# Shaping a minibinder for an Acetobacterium DUF4145 domain-containing protein

Target sequence: MQSSHKYYIDQAFRAKSVNALSASMAMYRSALEWALYEQGYRNGMLGGKILALEKEINDGKAPKWAMDMPPVLLKAIKDIGNGAIHTNGGDIMKQKEIDKTLIELVDVVFAELLDVVYEQPLRRTGNLSKLQNIASKLKL

Starting binder: MTFGERYFEWLEEQETPIEYADLEAGRLAFQYFVAEYRGASEEELDRLFEEFVRYVDEERRRQ

Computed backbone of the complex, before any changes:
């Protein structure tokens, strides 16, 4: 009875941890879909948007941020879109550590994506404005 | 603590499983990502996270 009760408690905890990982990954996929939507990839679901992005990159027709994207970042975007989730055979504490490591990795992917898509262009524009101002002063 | 770590912990605290994601939830999460990347205050990040989880919690209840 105690052994059976503990077994069901352990299964409930494992199911909750797996659900939390699945829900977190679904949220990251939704945020990725929003980012792609903002960038003009508006047709289809996330998988279709990623395929369109990749096709444009391969055809040399993608936006500059996408053409300049490190291949490792594109692969990470595709892996997020595919929803890959790893389990460790039922070790609840080890599974939670793996789950947090995966979440941290995806946060890093989004930080790099934000930098590539949004912040690098802003920094470049700001830097070019500074260079133009300096050049103007030197002419005079 | 990253957004993902905050959300994972919030999900584990919920009495029932929540798996709800739509484009609006994605937009709210993305809003947090942008603010965090740009160095927003802890107070602003807390507000954005609360807005996000409130939306998720409210929408799952309509399911």
């Amino acid at each position: 009875m105690q052994s059976s009760h503990k077994y069901y408690i352990d299964q409930a905890f494992r199911a909750k941890s797996v659900n939390a990982l699945s829900a977190s990954m679904a949220m990251y996929r939704s945020a990725l879909e929003w980012a792609l939507y903002e960038q003009g990839y508006r047709n289809g679901m996330l998988g279709g948007k990623i395929l369109a992005l990749e096709k444009e990159i391969n055809d040399g027709k993608a936006p500059k941020w996408a053409m300049d994207m490190p291949p490792v970042l594109l692969k990470a975007i595709k892996d997020i879109g595919n929803g890959a989730i790893h389990t460790n055979g039922g070790d609840i504490m080890k599974q939670k550590e793996i789950d947090k490591t995966l979440i941290e990795l995806v946060d890093v992917v989004f930080a790099e994506l934000l930098d590539v898509v949004y912040e690098q262009p802003l920094r470049r524009t700001g830097n070019l404005s500074k260079l133009q101002n300096i050049a103007s002063k030197l002419k005079l | 603590m990253t957004f993902g770590e905050r959300y994972f912990e919030w999900l584990e605290e919920q009495e029932t499983p929540i798996e709800y994601a739509d484009l609006e939830a994605g937009r709210l999460a993305f809003q947090y990502f942008v603010a965090e990347y740009r160095g927003a205050s802890e107070e602003e990040l807390d507000r954005l996270f609360e807005e996000f989880v409130r939306y998720v919690d409210e929408e799952r209840r309509r399911q």

All structures and binding changes here are computed predictions, not measurements.

## Trial 1

What happens with isoleucine in place of Leu23, which touches target Glu33 and Trp34, and lysine in place of Phe52, which touches target Met27? In silico, the variant greatly underperforms the parent, the running best that stays until something outperforms it. No reliable binding arrangement emerges. Either swap could disrupt nonpolar packing, one through shape, the other through charge.

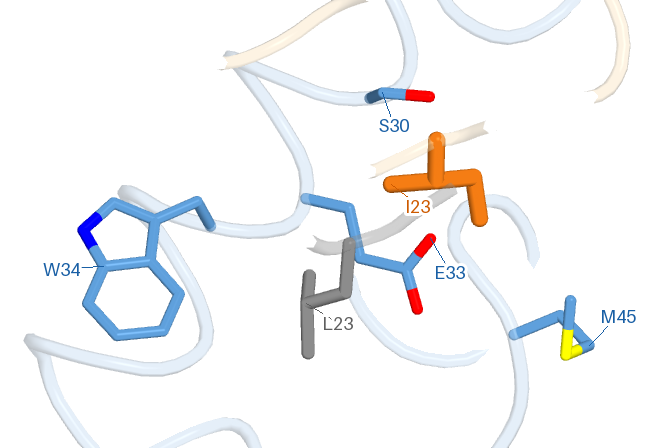
Isoleucine (orange) in place of Leu23 (gray), overlaid on the parent's pose, with target Glu33 and Trp34 in blue. Each close-up shows one of several predicted models, with close polar atoms joined by dashes; the text goes by what most predictions agree on, which may be fewer bonds.

## Trial 2

Binder Phe30 nestles among target Trp34, Ala35, Leu114 and Tyr118. Can leucine serve in its place? The swap underperforms in silico, leaving the binder's placement uncertain. Leucine is also hydrophobic, so the ring's size and shape probably matter.

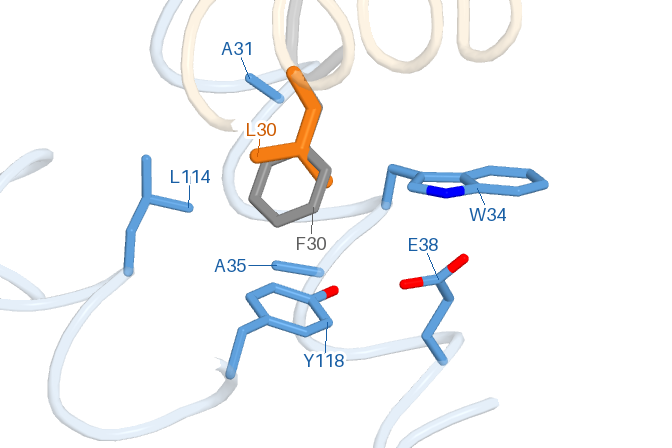
Leucine in place of Phe30, with target Trp34, Ala35, Leu114 and Tyr118.

## Trial 3

What about arginine in place of Glu9, which forms a salt bridge with target Lys100, and asparagine in place of Arg27, which lies against target Trp34? The pair underperforms in silico. Its contacts are uncertain, but charge repulsion or reduced cover for the tryptophan could be responsible.

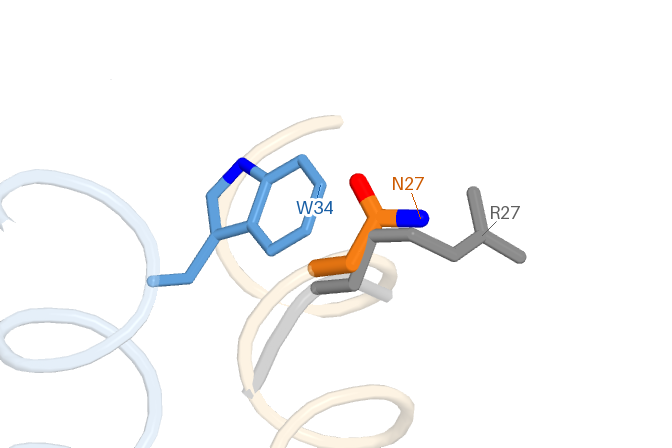
Asparagine in place of Arg27, with target Trp34.

## Trial 4

In the binder's loop, Ile18 only grazes target Asn19 and Ala23. Does asparagine in its place matter? It underperforms by a wide margin in silico, with no dependable placement. Such faint contacts cannot explain this; perhaps isoleucine supports the loop's shape.

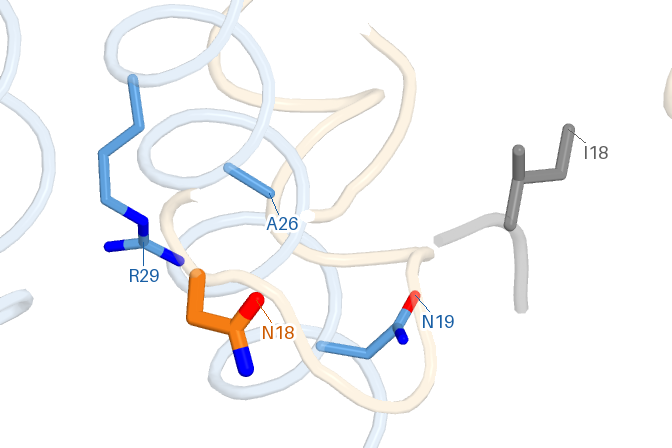
Asparagine in place of Ile18, overlaid on the parent's pose, with target Asn19, Ala26 and Arg29.

## Trial 5

Binder Phe8, in helix 1, touches target Ala20, Leu21 and Asp99, while binder Glu51, in helix 3, has no lasting contact. What follows from alanine in place of each? The variant greatly outperforms in silico and becomes the parent.

Ala8 still touches target Ala20 and Leu21. The binder's Gly4 backbone gains a hydrogen bond to target Ser24, and its Glu12 trades a salt bridge with target Lys96 for a hydrogen bond to Ser17. Less bulk may let helix 1 settle better, though this trial cannot separate the swaps.

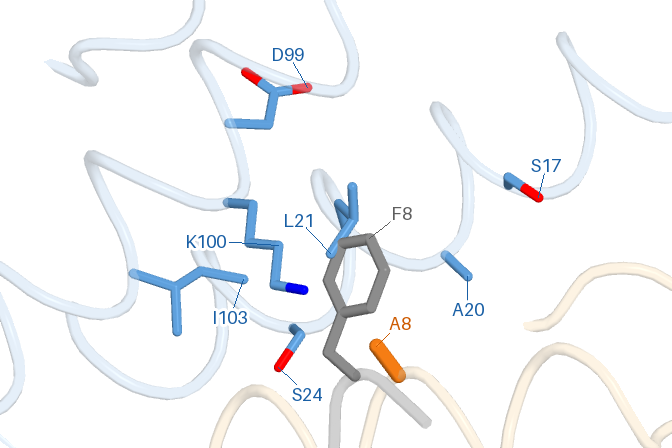
Alanine in place of Phe8, with target Ala20, Leu21, Ser24 and Asp99.

## Trial 6

How does the binder fare with aspartate in place of Glu5, near the like-charged target Glu104, and alanine in place of Glu43, which lacks a steady contact? It roughly matches the parent in silico, and neither swap is kept. Asp5 brushes target Ile103 and retains the negative charge, so perhaps little changes.

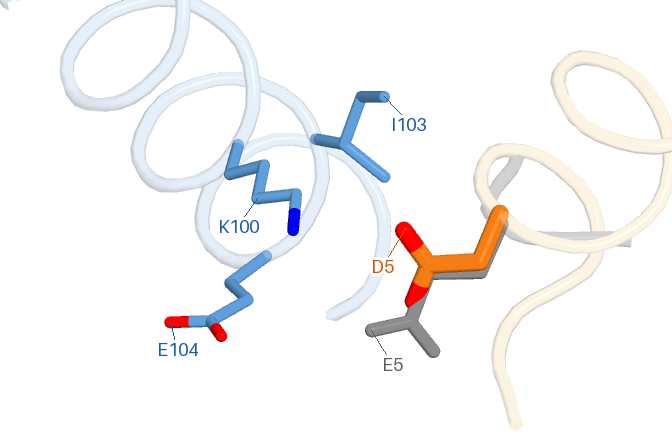
Aspartate in place of Glu5, with target Lys100, Ile103 and Glu104.

## Trial 7

What does tryptophan do in place of Arg27, which rests on target Trp34 from helix 2? In silico, it underperforms. The new ring meets the same partner, while binder Leu11 loses target Ala23 and the loop gains contacts. The bulk may shift the binder's seating.

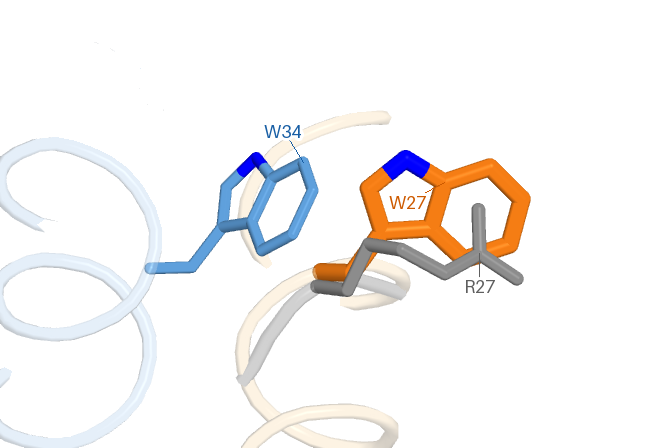
Tryptophan in place of Arg27, with target Trp34.

## Trial 8

What comes of tyrosine in place of Thr2, which touches target Asp107, and lysine in place of Arg38, which bridges to target Glu119? The result is about level in silico, so the parent stays. Tyr2 reaches target Glu104 as well as Asp107, while Lys38 loses the salt bridge. The effects may cancel, or both may be small.

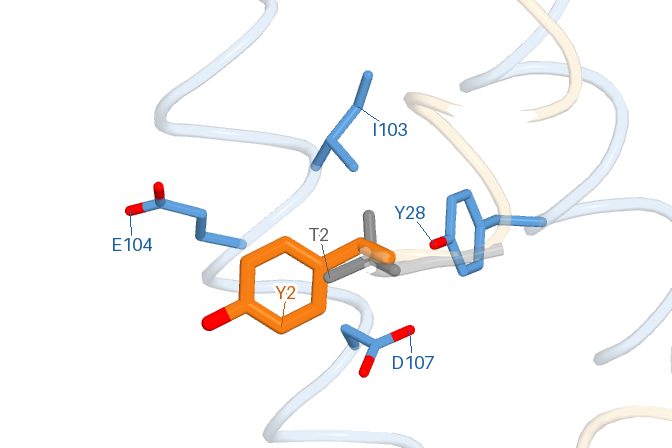
Tyrosine in place of Thr2, with target Glu104 and Asp107.

## Trial 9

Binder Gly4 hydrogen-bonds through its backbone to target Ser24 and Tyr28, and binder Glu12 contacts target Lys16, Ser17 and Ala20. How about leucine in place of Gly4 and arginine in place of Glu12? Together they underperform heavily in silico. Leu4 touches the same partners without the hydrogen bonds, and Arg12 keeps only the backbone bond to target Lys16. Leucine may wedge helix 1 away, though arginine could share the blame.

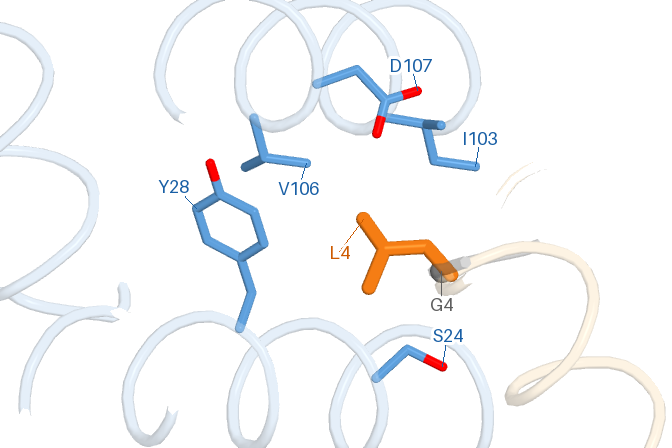
Leucine in place of Gly4, with target Ser24 and Tyr28.

## Trial 10

From helix 2, binder Phe33 reaches target Tyr28, Ala31 and Phe110. What if alanine takes its place? The design greatly underperforms in silico. Only the Phe110 contact survives, suggesting that the ring fills a hydrophobic hollow too deep for a methyl group.

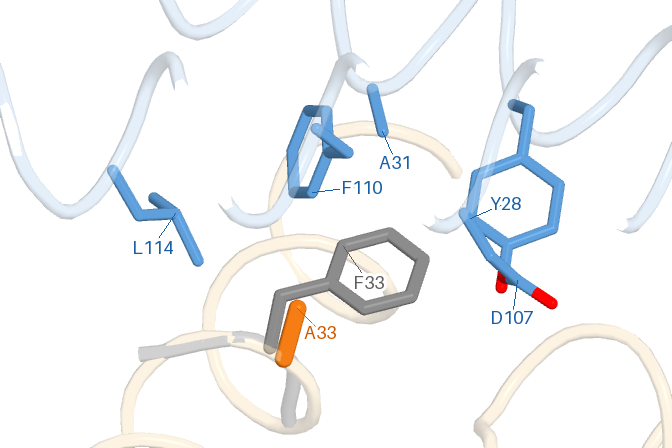
Alanine in place of Phe33, with target Tyr28, Ala31 and Phe110.

## Trial 11

Binder Leu11 touches target Ala20 and Ala23; binder Tyr37 lies along target Ala111, Leu114 and Glu119 and hydrogen-bonds to Asp115. What happens with alanine in place of Leu11 and phenylalanine in place of Tyr37? In silico, the pair underperforms sharply. Ala11 hardly reaches its partners, and Phe37 keeps most packing but lacks the hydrogen-bonding hydroxyl. Either loss could matter.

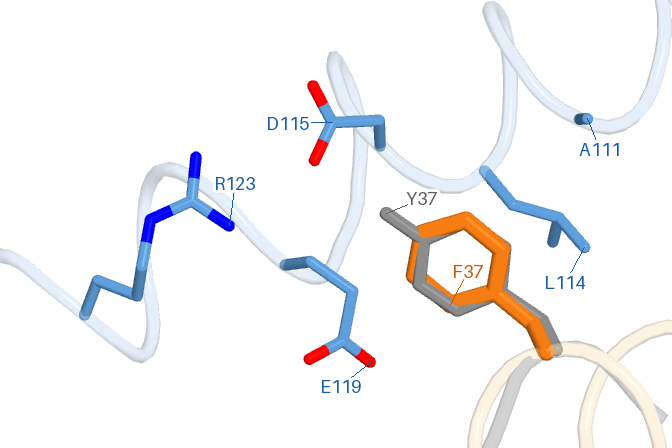
Phenylalanine in place of binder Tyr37, with target Leu114, Asp115 and Glu119.

## Trial 12

Does alanine in place of Glu43, a helix 3 residue without steady target contact, do anything alone? Performance is essentially unchanged in silico, and the swap is dropped. Alanine finds no partner either, which probably explains the indifference.

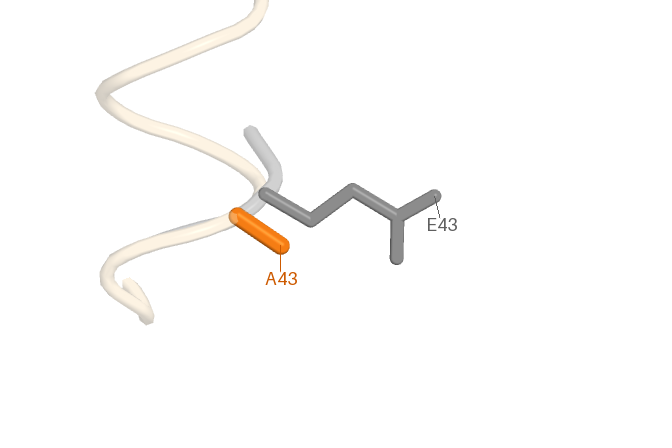
Alanine in place of Glu43, with no target residue close enough to show.

## Trial 13

What about aspartate in place of Leu23, which touches target Glu33, Trp34 and Tyr37, and leucine in place of Phe52, which touches target Met27? This variant underperforms severely in silico and cannot be placed reliably. A carboxylate beside target Glu33 is plausibly unfavorable, but the lost ring may also count.

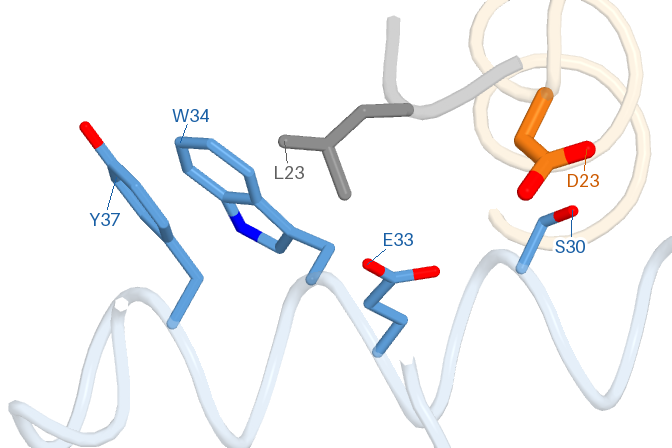
Aspartate in place of Leu23, overlaid on the parent's pose, with target Glu33, Trp34 and Tyr37.

## Trial 14

How does tyrosine fare in place of Leu11, which covers target Ala20 and Ala23? It outperforms in silico and is carried forward into the parent. Tyr11 keeps both contacts and adds target Asn19, while the binder's Ala8 backbone gains a hydrogen bond to target Ser24. A broad ring probably suits the flat surface these small alanines offer.

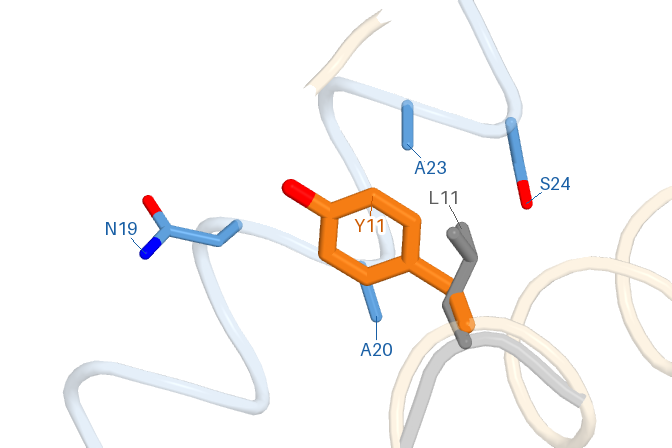
Tyrosine in place of Leu11, with target Asn19, Ala20 and Ala23.

## Trial 15

Binder Glu5 touches target Lys100 near Glu104, and binder Phe33 meets target Tyr28, Ala31 and Phe110. What follows from arginine in place of Glu5 and glutamine in place of Phe33? The combination greatly underperforms in silico. Arg5 merely skims target Ile103, and Gln33 loses target Ala31. A polar amide probably suits this hollow poorly, although its effect is not isolated.

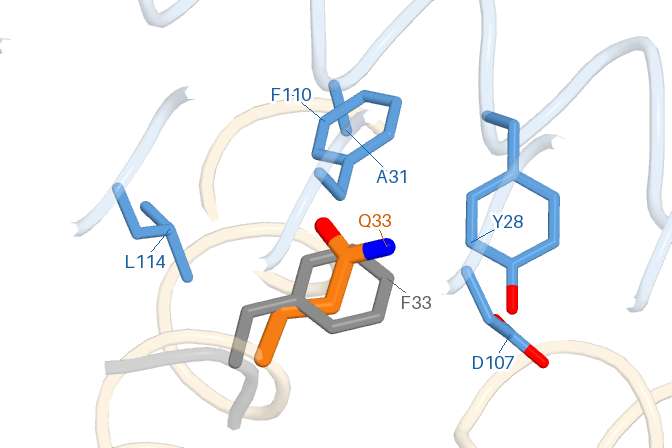
Glutamine in place of Phe33, with target Tyr28, Ala31 and Phe110.

## Trial 16

Can lysine work in place of Tyr11, which spans target Asn19, Ala20 and Ala23? In silico, it underperforms by a large margin. Lys11 reaches both alanines but loses Asn19. A flexible, charged chain likely covers this largely nonpolar patch less well than a ring.

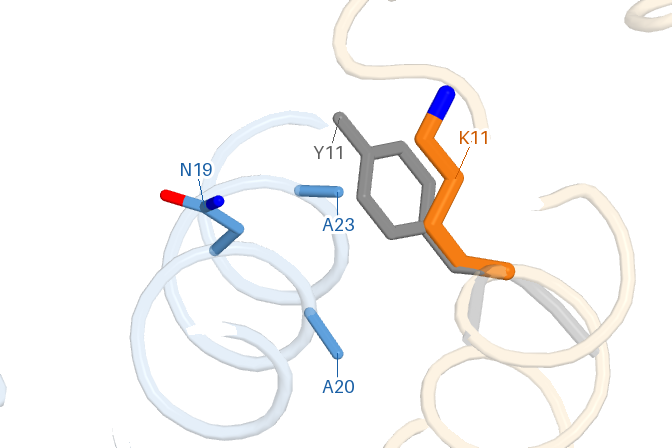
Lysine in place of Tyr11, with target Asn19, Ala20 and Ala23.

## Trial 17

Binder Ala8 touches target Ala20 and bonds through its backbone to target Ser24. What does arginine do in its place? It underperforms in silico. Arg8 gains a salt bridge with target Asp99 but loses the backbone bond, and binder Val56 leaves target Met27. Close fit seems to outweigh the charge pair.

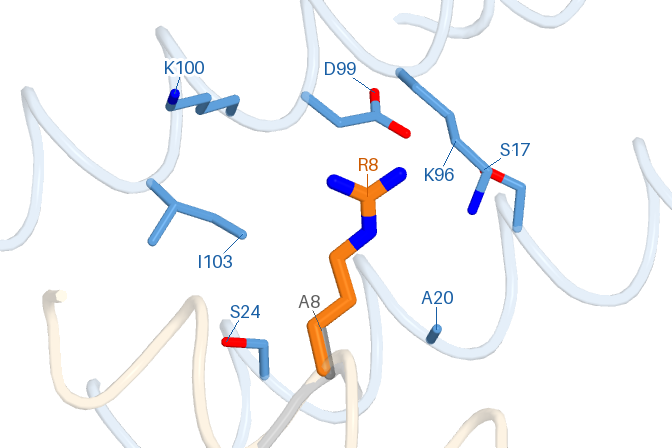
Arginine in place of Ala8, with target Ala20, Ser24 and Asp99.

## Trial 18

What happens with aspartate in place of Leu23, beside target Glu33, Trp34 and Tyr37, and histidine in place of the binder's own Tyr37, which contacts target Asp115 and Glu119? The pair underperforms heavily in silico, without a trustworthy pose. Both Asp23 variants fare this way, hinting at charge repulsion, but each carries a second swap.

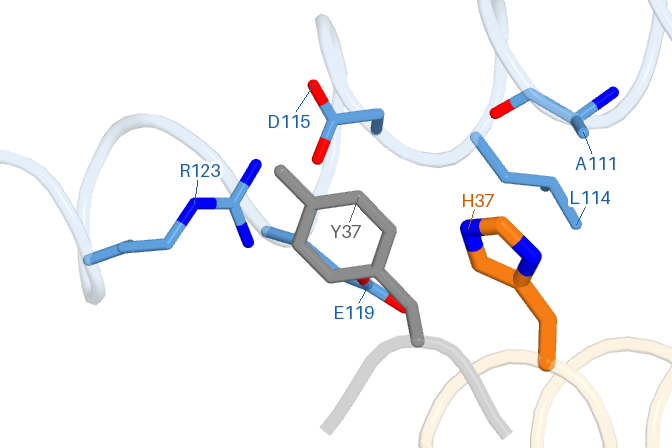
Histidine in place of binder Tyr37, with target Leu114, Asp115 and Glu119.

## Trial 19

What about phenylalanine in place of Ala8, restoring the starting residue beside target Ala20 and Ser24? In silico, it greatly underperforms. Phe8 touches target Ala20 and Leu21, but binder positions 4 and 8 both lose their backbone bonds to target Ser24. This lone swap supports the idea that a small residue here lets helix 1 sit close.

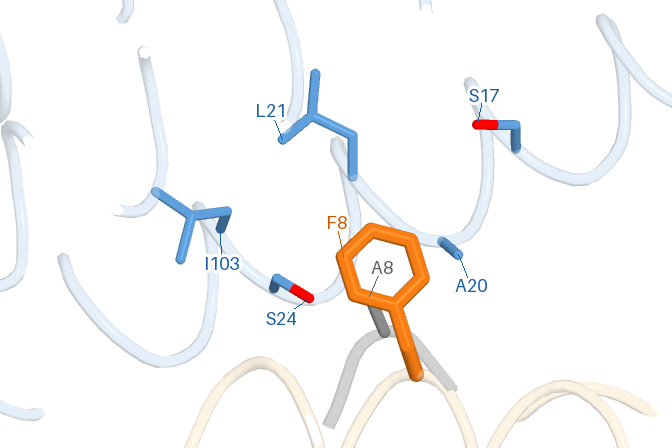
Phenylalanine in place of Ala8, with target Ala20, Leu21 and Ser24.

## What this target wants

The best design comes from trial 14 and greatly outperforms the start in silico, with alanine in place of Phe8 and Glu51 and tyrosine in place of Leu11.

Final binder: MTFGERYAEWYEEQETPIEYADLEAGRLAFQYFVAEYRGASEEELDRLFEAFVRYVDEERRRQ

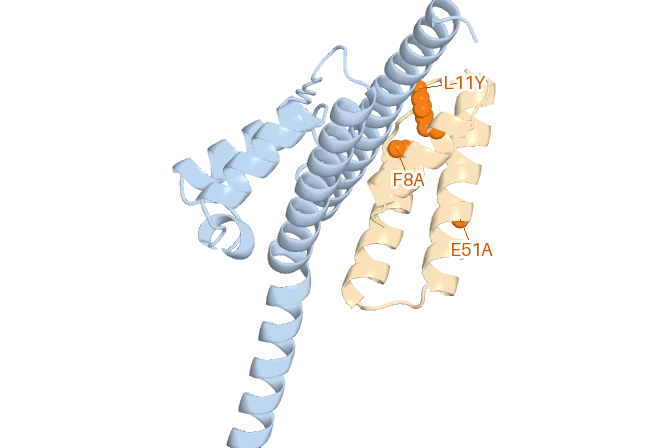
The final complex, with the target pale blue, the binder pale orange and the changed side chains as orange spheres.

Along binder helix 1, the predictions favor small residues where the backbone approaches target Ser24: alanine at 8 and probably glycine at 4. They prefer tyrosine at 11, over target Asn19, Ala20 and Ala23.

Along helix 2, they favor phenylalanine at 30 and 33, against the target's hydrophobic surface around Trp34 and Phe110, and arginine over tryptophan at 27. The binder's loop prefers Ile18 to asparagine despite scant contact. Paired swaps suggest, less firmly, keeping binder Leu23 and Phe52 for nonpolar packing and binder Tyr37 for its hydrogen bond to target Asp115. Binder position 43 tolerates alanine, while the contribution of Ala51 remains unknown.

The predictions argue against bulk at binder position 8, lysine at 11, smaller side chains at 30 or 33 and, tentatively, negative charge at 23.